User: The target is a MADF domain-containing protein from Obtectomera.

Target sequence: MDKEDSIRLIQLYGSFKMLWDSKDPDHLNKSKREDCWRKISKEMKLPIPELKKKLDSLTGSYRREKSKQRKSNITGSGKDSFI

Starting antibody Fv, with heavy (HC) and light (LC) chains each numbered sequentially: VH: QVQLVQSGAEVKKPGSSVKVSCKASGGVYTYYIFGWVRQAPGQGLEWVGSVHDDNNKANYARKFQGRVTITADKSSNIAYMELTSLRFEDTAVYYCARIFPGLGFLLGRGPPSNFDVWGQGTTVTVSS VL: QSALTQPPSASGSPGQSVTISCTGTYNDIGKYDSVSWYQQHAGKVPKLMIFEVNIRFSGVPDRFSGSKSGNTASLTVSGLQAEDEADYYCSSYDSSLKEVVFGGGTKLTVL

Here is the predicted structure of the unmutated complex.
Amino acid sequence: MDKEDSIRLIQLYGSFKMLWDSKDPDHLNKSKREDCWRKISKEMKLPIPELKKKLDSLTGSYRREKSKQRKSNITGSGKDSFI
Amino acid sequence: QVQLVQSGAEVKKPGSSVKVSCKASGGVYTYYIFGWVRQAPGQGLEWVGSVHDDNNKANYARKFQGRVTITADKSSNIAYMELTSLRFEDTAVYYCARIFPGLGFLLGRGPPSNFDVWGQGTTVTVSS
Amino acid sequence: QSALTQPPSASGSPGQSVTISCTGTYNDIGKYDSVSWYQQHAGKVPKLMIFEVNIRFSGVPDRFSGSKSGNTASLTVSGLQAEDEADYYCSSYDSSLKEVVFGGGTKLTVL
Repeated sequence: MDKEDSIRLIQLYGSFKMLWDSKDPDHLNKSKREDCWRKISKEMKLPIPELKKKLDSLTGSYRREKSKQRKSNITGSGKDSFI
Repeated sequence: QVQLVQSGAEVKKPGSSVKVSCKASGGVYTYYIFGWVRQAPGQGLEWVGSVHDDNNKANYARKFQGRVTITADKSSNIAYMELTSLRFEDTAVYYCARIFPGLGFLLGRGPPSNFDVWGQGTTVTVSS
Repeated sequence: QSALTQPPSASGSPGQSVTISCTGTYNDIGKYDSVSWYQQHAGKVPKLMIFEVNIRFSGVPDRFSGSKSGNTASLTVSGLQAEDEADYYCSSYDSSLKEVVFGGGTKLTVL
């Protein structure tokens, strides 16, 4: 999966709020979560396990890169406190 | 992929109001953050505000607070920006844009502030 | 006045490198990694080039790169080409204002 595919995965994942927002009413709904992943898989033309593994890799790489900088101490910085 | 199509140009008198629409299409996305950015003739970009289409939470630049209302209709994928008490200095191109929640936002390390898809712009002319 | 300060113009010859600065404060540039860069050709809509300080958006050539140090972000355009002639805007989230803020723009001329 190349750089353009990685950005596209992040865009798609971010647009399916139930997958990452614990306050979403459907966050724990396994059937609806799998429906979201099927839509992402169809758009990406890649298997769901590969997409999940890549997303884990991207978030891990992001955390490692940012740990080399001074951390912002963002207490209560969930998705509902910004613009 | 995703496209944003805005309503047509408007000519308005001072003191009146304008309402610009922005329709998102061409994707499987279920959550949109719409931003509005304006550009006066020969000037730079200026943020007006944003709205989350899941709950209609809006944020406005202080400059426009009290004169602007930004809403989204999730069922139609249309966002709206209404600006009231128009002045000559409100003459500008008004863009809608989708705000892309990057990895920083998804990991709780920053706000969603990346405008990855832009509408064609709506020219609003305030003239007497 | 723009919340973020950019030089009003920059120039370079084909093949050279140009760096455009974007200076703000801790609350808009220093605190978060929320800096974005936009390219706008005359008469066209803005296009996202760089987001989260240094990540190139889809379809953006490798000759565009971003960085920041303290409260100053930078866009570097290497291997300058004629089509790079455009206006460039930085933007970021200002945590004090809770607003997105833009720089005043830089007109890049390719000589």

All structures and binding effects here are inferred by computation, not observed.

Characterise the binding outcome of LC K31R.

Advisor: Greatly improved binding is predicted. Neither lysine nor arginine at this CDR-L1 position keeps a lasting contact with the target, so direct contacts do not explain the gain. Elsewhere, hydrogen bonds form from HC Lys57 to target Ser81 and from HC Asn59 to the backbone of target Ile83. This variant becomes the reference, the design that further mutations build on and are compared with.

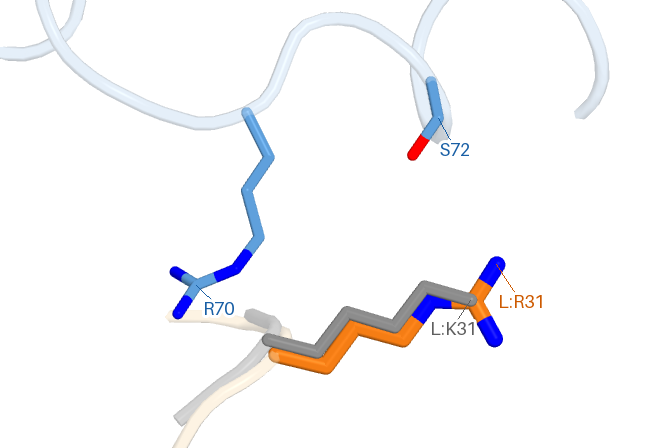
LC K31R, with the old side chain in gray, the new one in orange, and target Arg70 and Ser72 in blue. In every panel, a dashed line is a polar contact in that particular model; only those that persist from model to model count as bonds in the text.

User: What happens to binding in the HC V28I variant?

Advisor: It is predicted to fall sharply. In CDR-H1, HC Val28 rests against target Phe16, Lys39 and Glu43. Isoleucine keeps these and reaches target Leu12, but hydrogen bonds to target Ser81 and Phe82 disappear elsewhere. The extra bulk may disturb how the antibody sits, and valine stays.

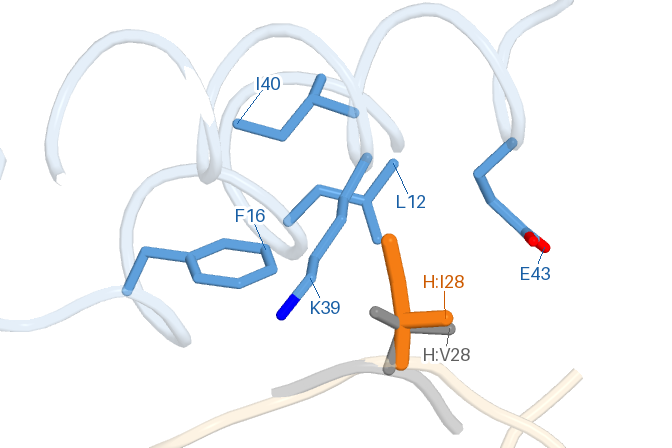
HC V28I with target Leu12, Phe16, Lys39 and Glu43.

User: Is the HC F100L variant worth pursuing for binding?

Advisor: No, it is expected to bind far worse than the reference. HC Phe100 in CDR-H3 lies against target Ile10 and Gln11, whereas the smaller leucine reaches only Gln11. The hydrogen bond from HC Asp116 to target Gln11 also goes. The ring's broader coverage of this helix may matter in the present loop.

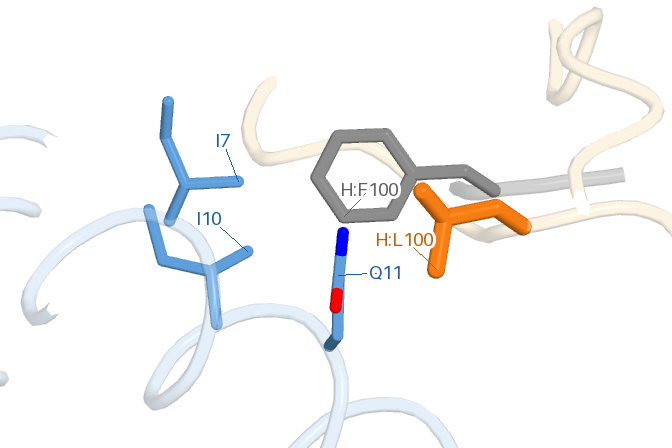
HC F100L with target Ile7, Ile10 and Gln11.

User: Is binding lost with HC G102V?

Advisor: Yes, modelled binding declines. Both residues only graze target Ile10 from CDR-H3, while the hydrogen bonds from HC Lys57 and Asn59 vanish. Glycine may permit a loop shape that branched valine resists, and it is kept.

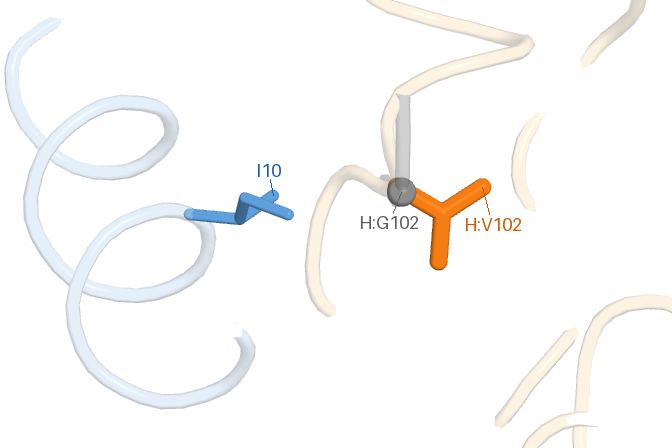
HC G102V with target Ile10.

User: Characterise the binding outcome of HC N59L.

Advisor: Severely impaired binding is predicted. HC Asn59 in CDR-H2 sits against target Ile83 and hydrogen-bonds to its backbone. Leucine's side chain cannot form that bond and merely brushes target Phe82, which suggests that this spot needs a polar group.

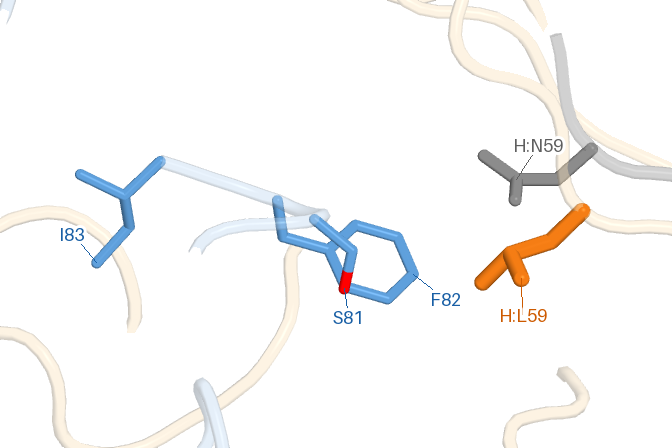
HC N59L with target Ser81, Phe82 and Ile83.

User: What happens to binding in the LC R31D variant?

Advisor: Computed binding drops steeply, so arginine stays. Aspartate has no persistent target contact either, but the antibody shifts, and HC His52 and Lys57 lose their hydrogen bonds to the target. Reversing the charge may act at a distance, though charge alone cannot explain arginine's advantage over lysine.

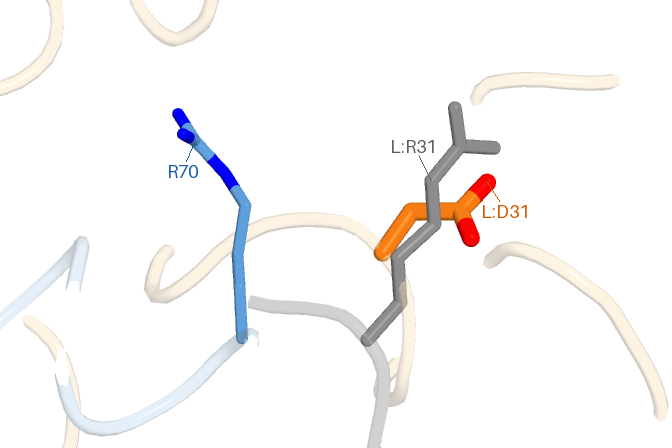
LC R31D with target Arg70.

User: Is the HC P101L variant worth pursuing for binding?

Advisor: Yes, it is predicted to bind better. HC Pro101 in CDR-H3 hardly reaches target Gly14, while leucine settles against both Gly14 and Trp20. Glycine leaves room on a helix surface, and leucine plausibly fills it while meeting the tryptophan ring. HC Gly108 also gains a backbone hydrogen bond with target Thr75, although HC Lys57 loses its bond to target Ser81. The reference now carries LC K31R and HC P101L.

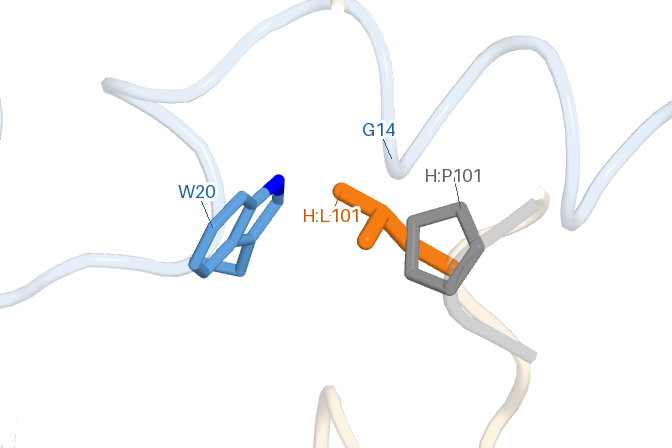
HC P101L with target Gly14 and Trp20.

User: Is binding lost with HC T30D?

Advisor: No, it is predicted to be roughly preserved. In CDR-H1, both residues contact target Phe16 and share a backbone-to-backbone hydrogen bond with target Ser15. Threonine's side-chain bond to that serine's backbone gives way to another bond from aspartate's own backbone, which may compensate. The reference is unchanged.

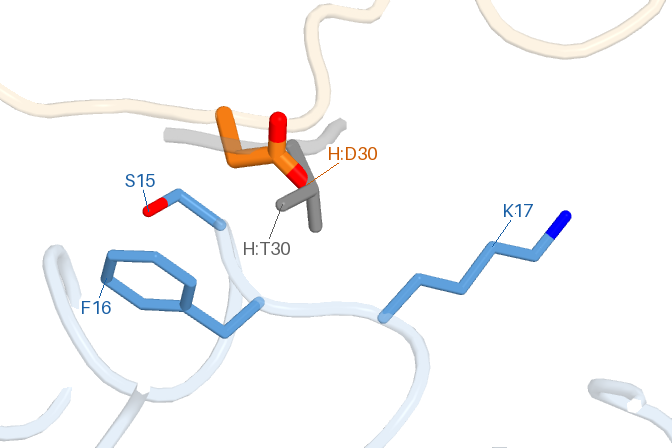
HC T30D with target Ser15, Phe16 and Lys17.

User: Characterise the binding outcome of HC H52E.

Advisor: Much weaker binding is expected. HC His52 in CDR-H2 hydrogen-bonds to the backbone of target Ile83. Glutamate instead forms a salt bridge with target Lys17, the antibody shifts, and HC Asn59 no longer rests against target Ile83. The new charge pair seems a poor trade for that hold on the end of the target chain.

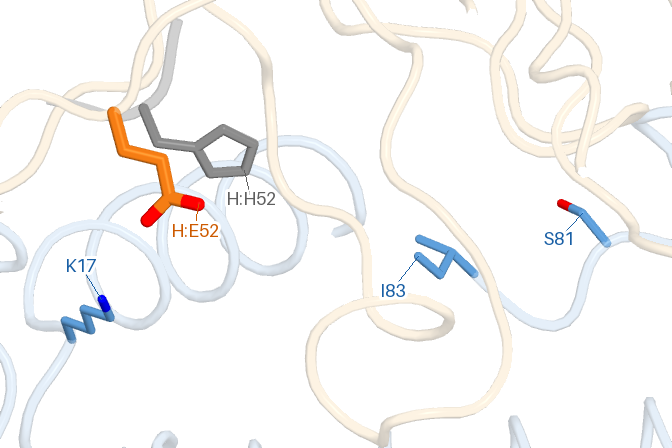
HC H52E with target Lys17, Ser81 and Ile83.

User: What happens to binding with HC F100L, now that HC Leu101 is its neighbour?

Advisor: It is predicted to stay about the same, and the reference keeps phenylalanine. As before, the contact with target Ile10 and the HC Asp116 bond to target Gln11 are lost, so those losses alone cannot explain the earlier drop. HC Leu101 may make the loop less dependent on the ring.

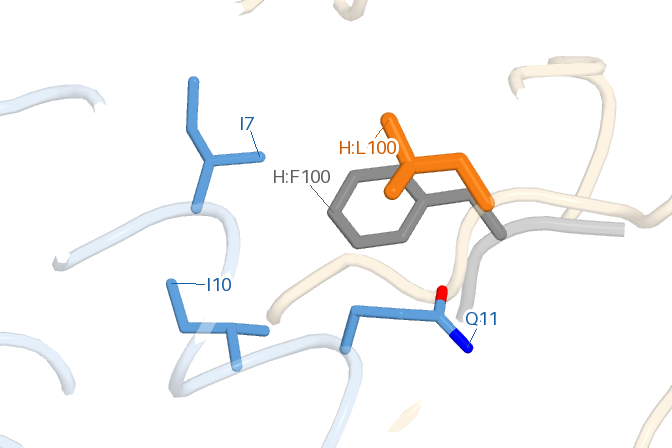
HC F100L with target Ile7, Ile10 and Gln11.

User: Is the HC L103M variant worth pursuing for binding?

Advisor: No, it binds worse in the predictions. HC Leu103 in CDR-H3 nestles among target Ile10, Leu58 and Tyr62. Methionine keeps these and adds target Thr59, but the HC Gly108 backbone bond with target Thr75 goes. Branched leucine may fit this hydrophobic patch better than a longer, more flexible chain.

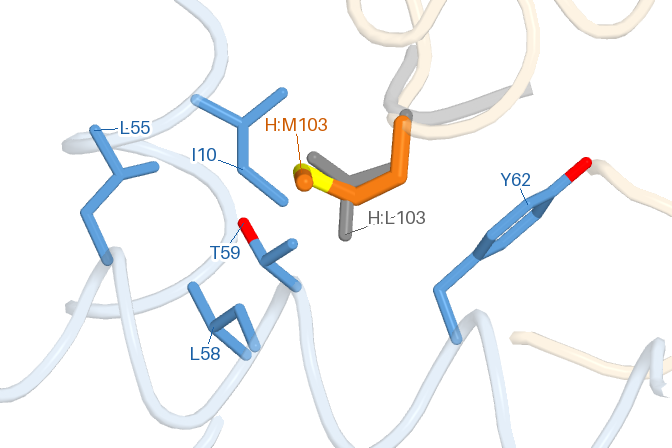
HC L103M with target Ile10, Leu58, Thr59 and Tyr62.

User: Is binding lost with HC Y29V?

Advisor: Yes, computed binding declines heavily. HC Tyr29 in CDR-H1 only skims target Ser15 and Phe16. Valine meets Ser15 more firmly, yet HC Tyr32 loses that target residue and LC Tyr32 loses target Phe82. The tyrosine's value may lie in supporting the loop.

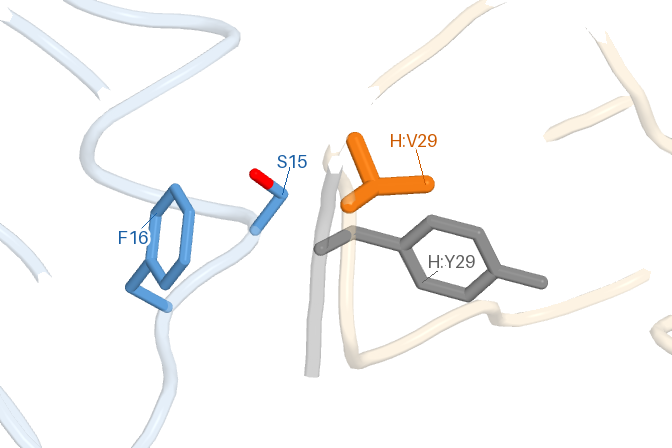
HC Y29V with target Ser15 and Phe16.

User: Characterise the binding outcome of HC Y29K.

Advisor: Strongly impaired binding is predicted. Lysine does not sustain even tyrosine's faint contacts, and the backbone pairing of HC Thr30 with target Ser15 breaks. This also fits a loop-shaping role for tyrosine.

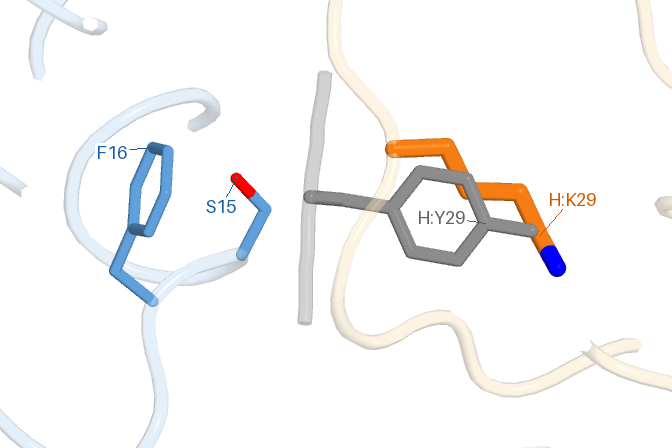
HC Y29K with target Ser15 and Phe16.

User: What happens to binding in the HC P111F variant?

Advisor: It is expected to stay roughly level. HC Pro111 in CDR-H3 leans on target Phe82, while its replacement finds no stable partner. The antibody shifts, HC His52, Asn59 and Ile99 lose contacts with target Ile83, and HC Asp54 gains packing against target Lys17. The contacts do not explain why this costs so little. Proline is retained.

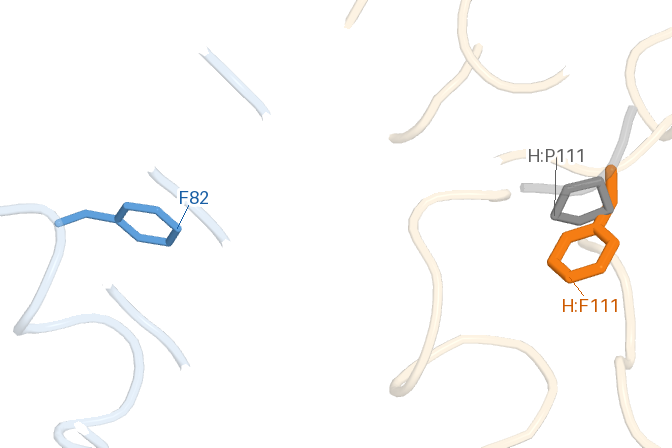
HC P111F with target Phe82.

User: Is the HC T30A variant worth pursuing for binding?

Advisor: No, modelled binding is weaker. Alanine still touches target Phe16 but loses both the side-chain and backbone hydrogen bonds to target Ser15. Since aspartate stays bonded to that serine and is tolerated, this attachment probably matters more than threonine itself.

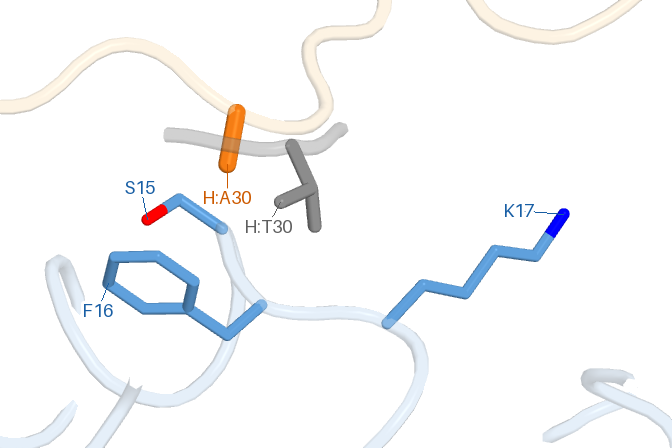
HC T30A with target Ser15, Phe16 and Lys17.

User: Is binding lost with HC Y29W?

Advisor: Yes, predicted binding declines, though less than with valine or lysine. Tryptophan, like tyrosine, lightly brushes target Ser15 and Phe16, while the HC Gly108 backbone bond with target Thr75 is lost. Another aromatic ring may replace tyrosine's support only in part.

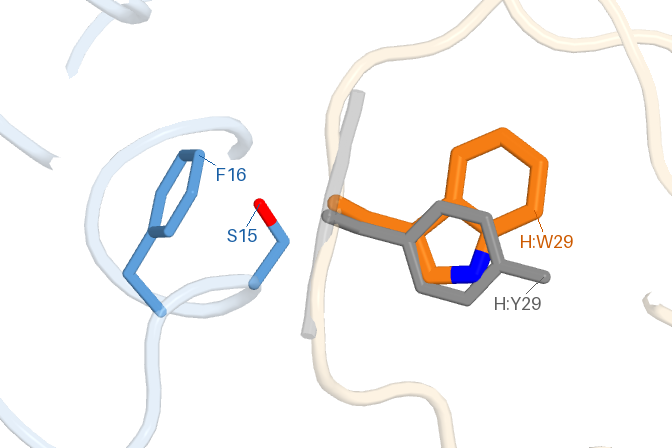
HC Y29W with target Ser15 and Phe16.

User: Which design comes out best overall?

Advisor: The reference with LC K31R and HC P101L. It is predicted to bind far better than the starting antibody, and its interface is modelled with confidence.

Final sequence: VH: QVQLVQSGAEVKKPGSSVKVSCKASGGVYTYYIFGWVRQAPGQGLEWVGSVHDDNNKANYARKFQGRVTITADKSSNIAYMELTSLRFEDTAVYYCARIFLGLGFLLGRGPPSNFDVWGQGTTVTVSS VL: QSALTQPPSASGSPGQSVTISCTGTYNDIGRYDSVSWYQQHAGKVPKLMIFEVNIRFSGVPDRFSGSKSGNTASLTVSGLQAEDEADYYCSSYDSSLKEVVFGGGTKLTVL

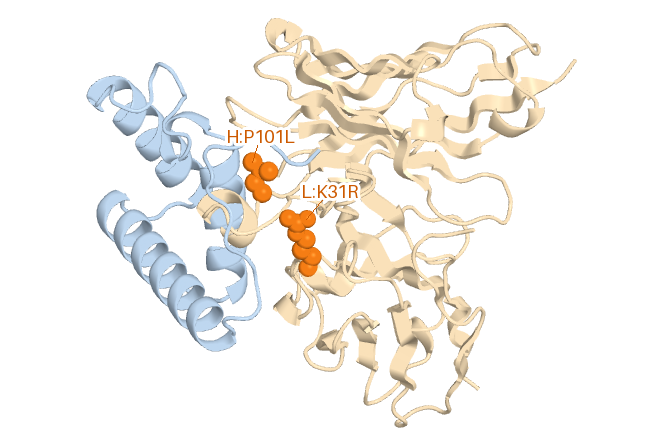
The final complex, with the target in pale blue, the antibody in pale orange, and the LC K31R and HC P101L side chains as orange spheres.

User: What does this target want from a binder?

Advisor: The predictions favor a hydrophobic CDR-H3, with HC Leu101 against target Gly14 and Trp20, HC Leu103 among target Ile10, Leu58 and Tyr62, and glycine between them. Phenylalanine is the safer choice at HC 100, where leucine is tolerated only beside HC Leu101.

Around that core, they favor hydrogen-bonding residues: threonine or aspartate at HC 30 for target Ser15, and HC His52 and Asn59 for the backbone of target Ile83. They also prefer HC Tyr29 and LC Arg31, despite little or no direct contact.

They argue against extra bulk at HC 28 or 102, methionine at HC 103, nonpolar replacements at HC 30 or 59, and negative charge at HC 52 or LC 31. A mutation that adds a local contact can still weaken predicted binding, so it is best judged across the whole interface.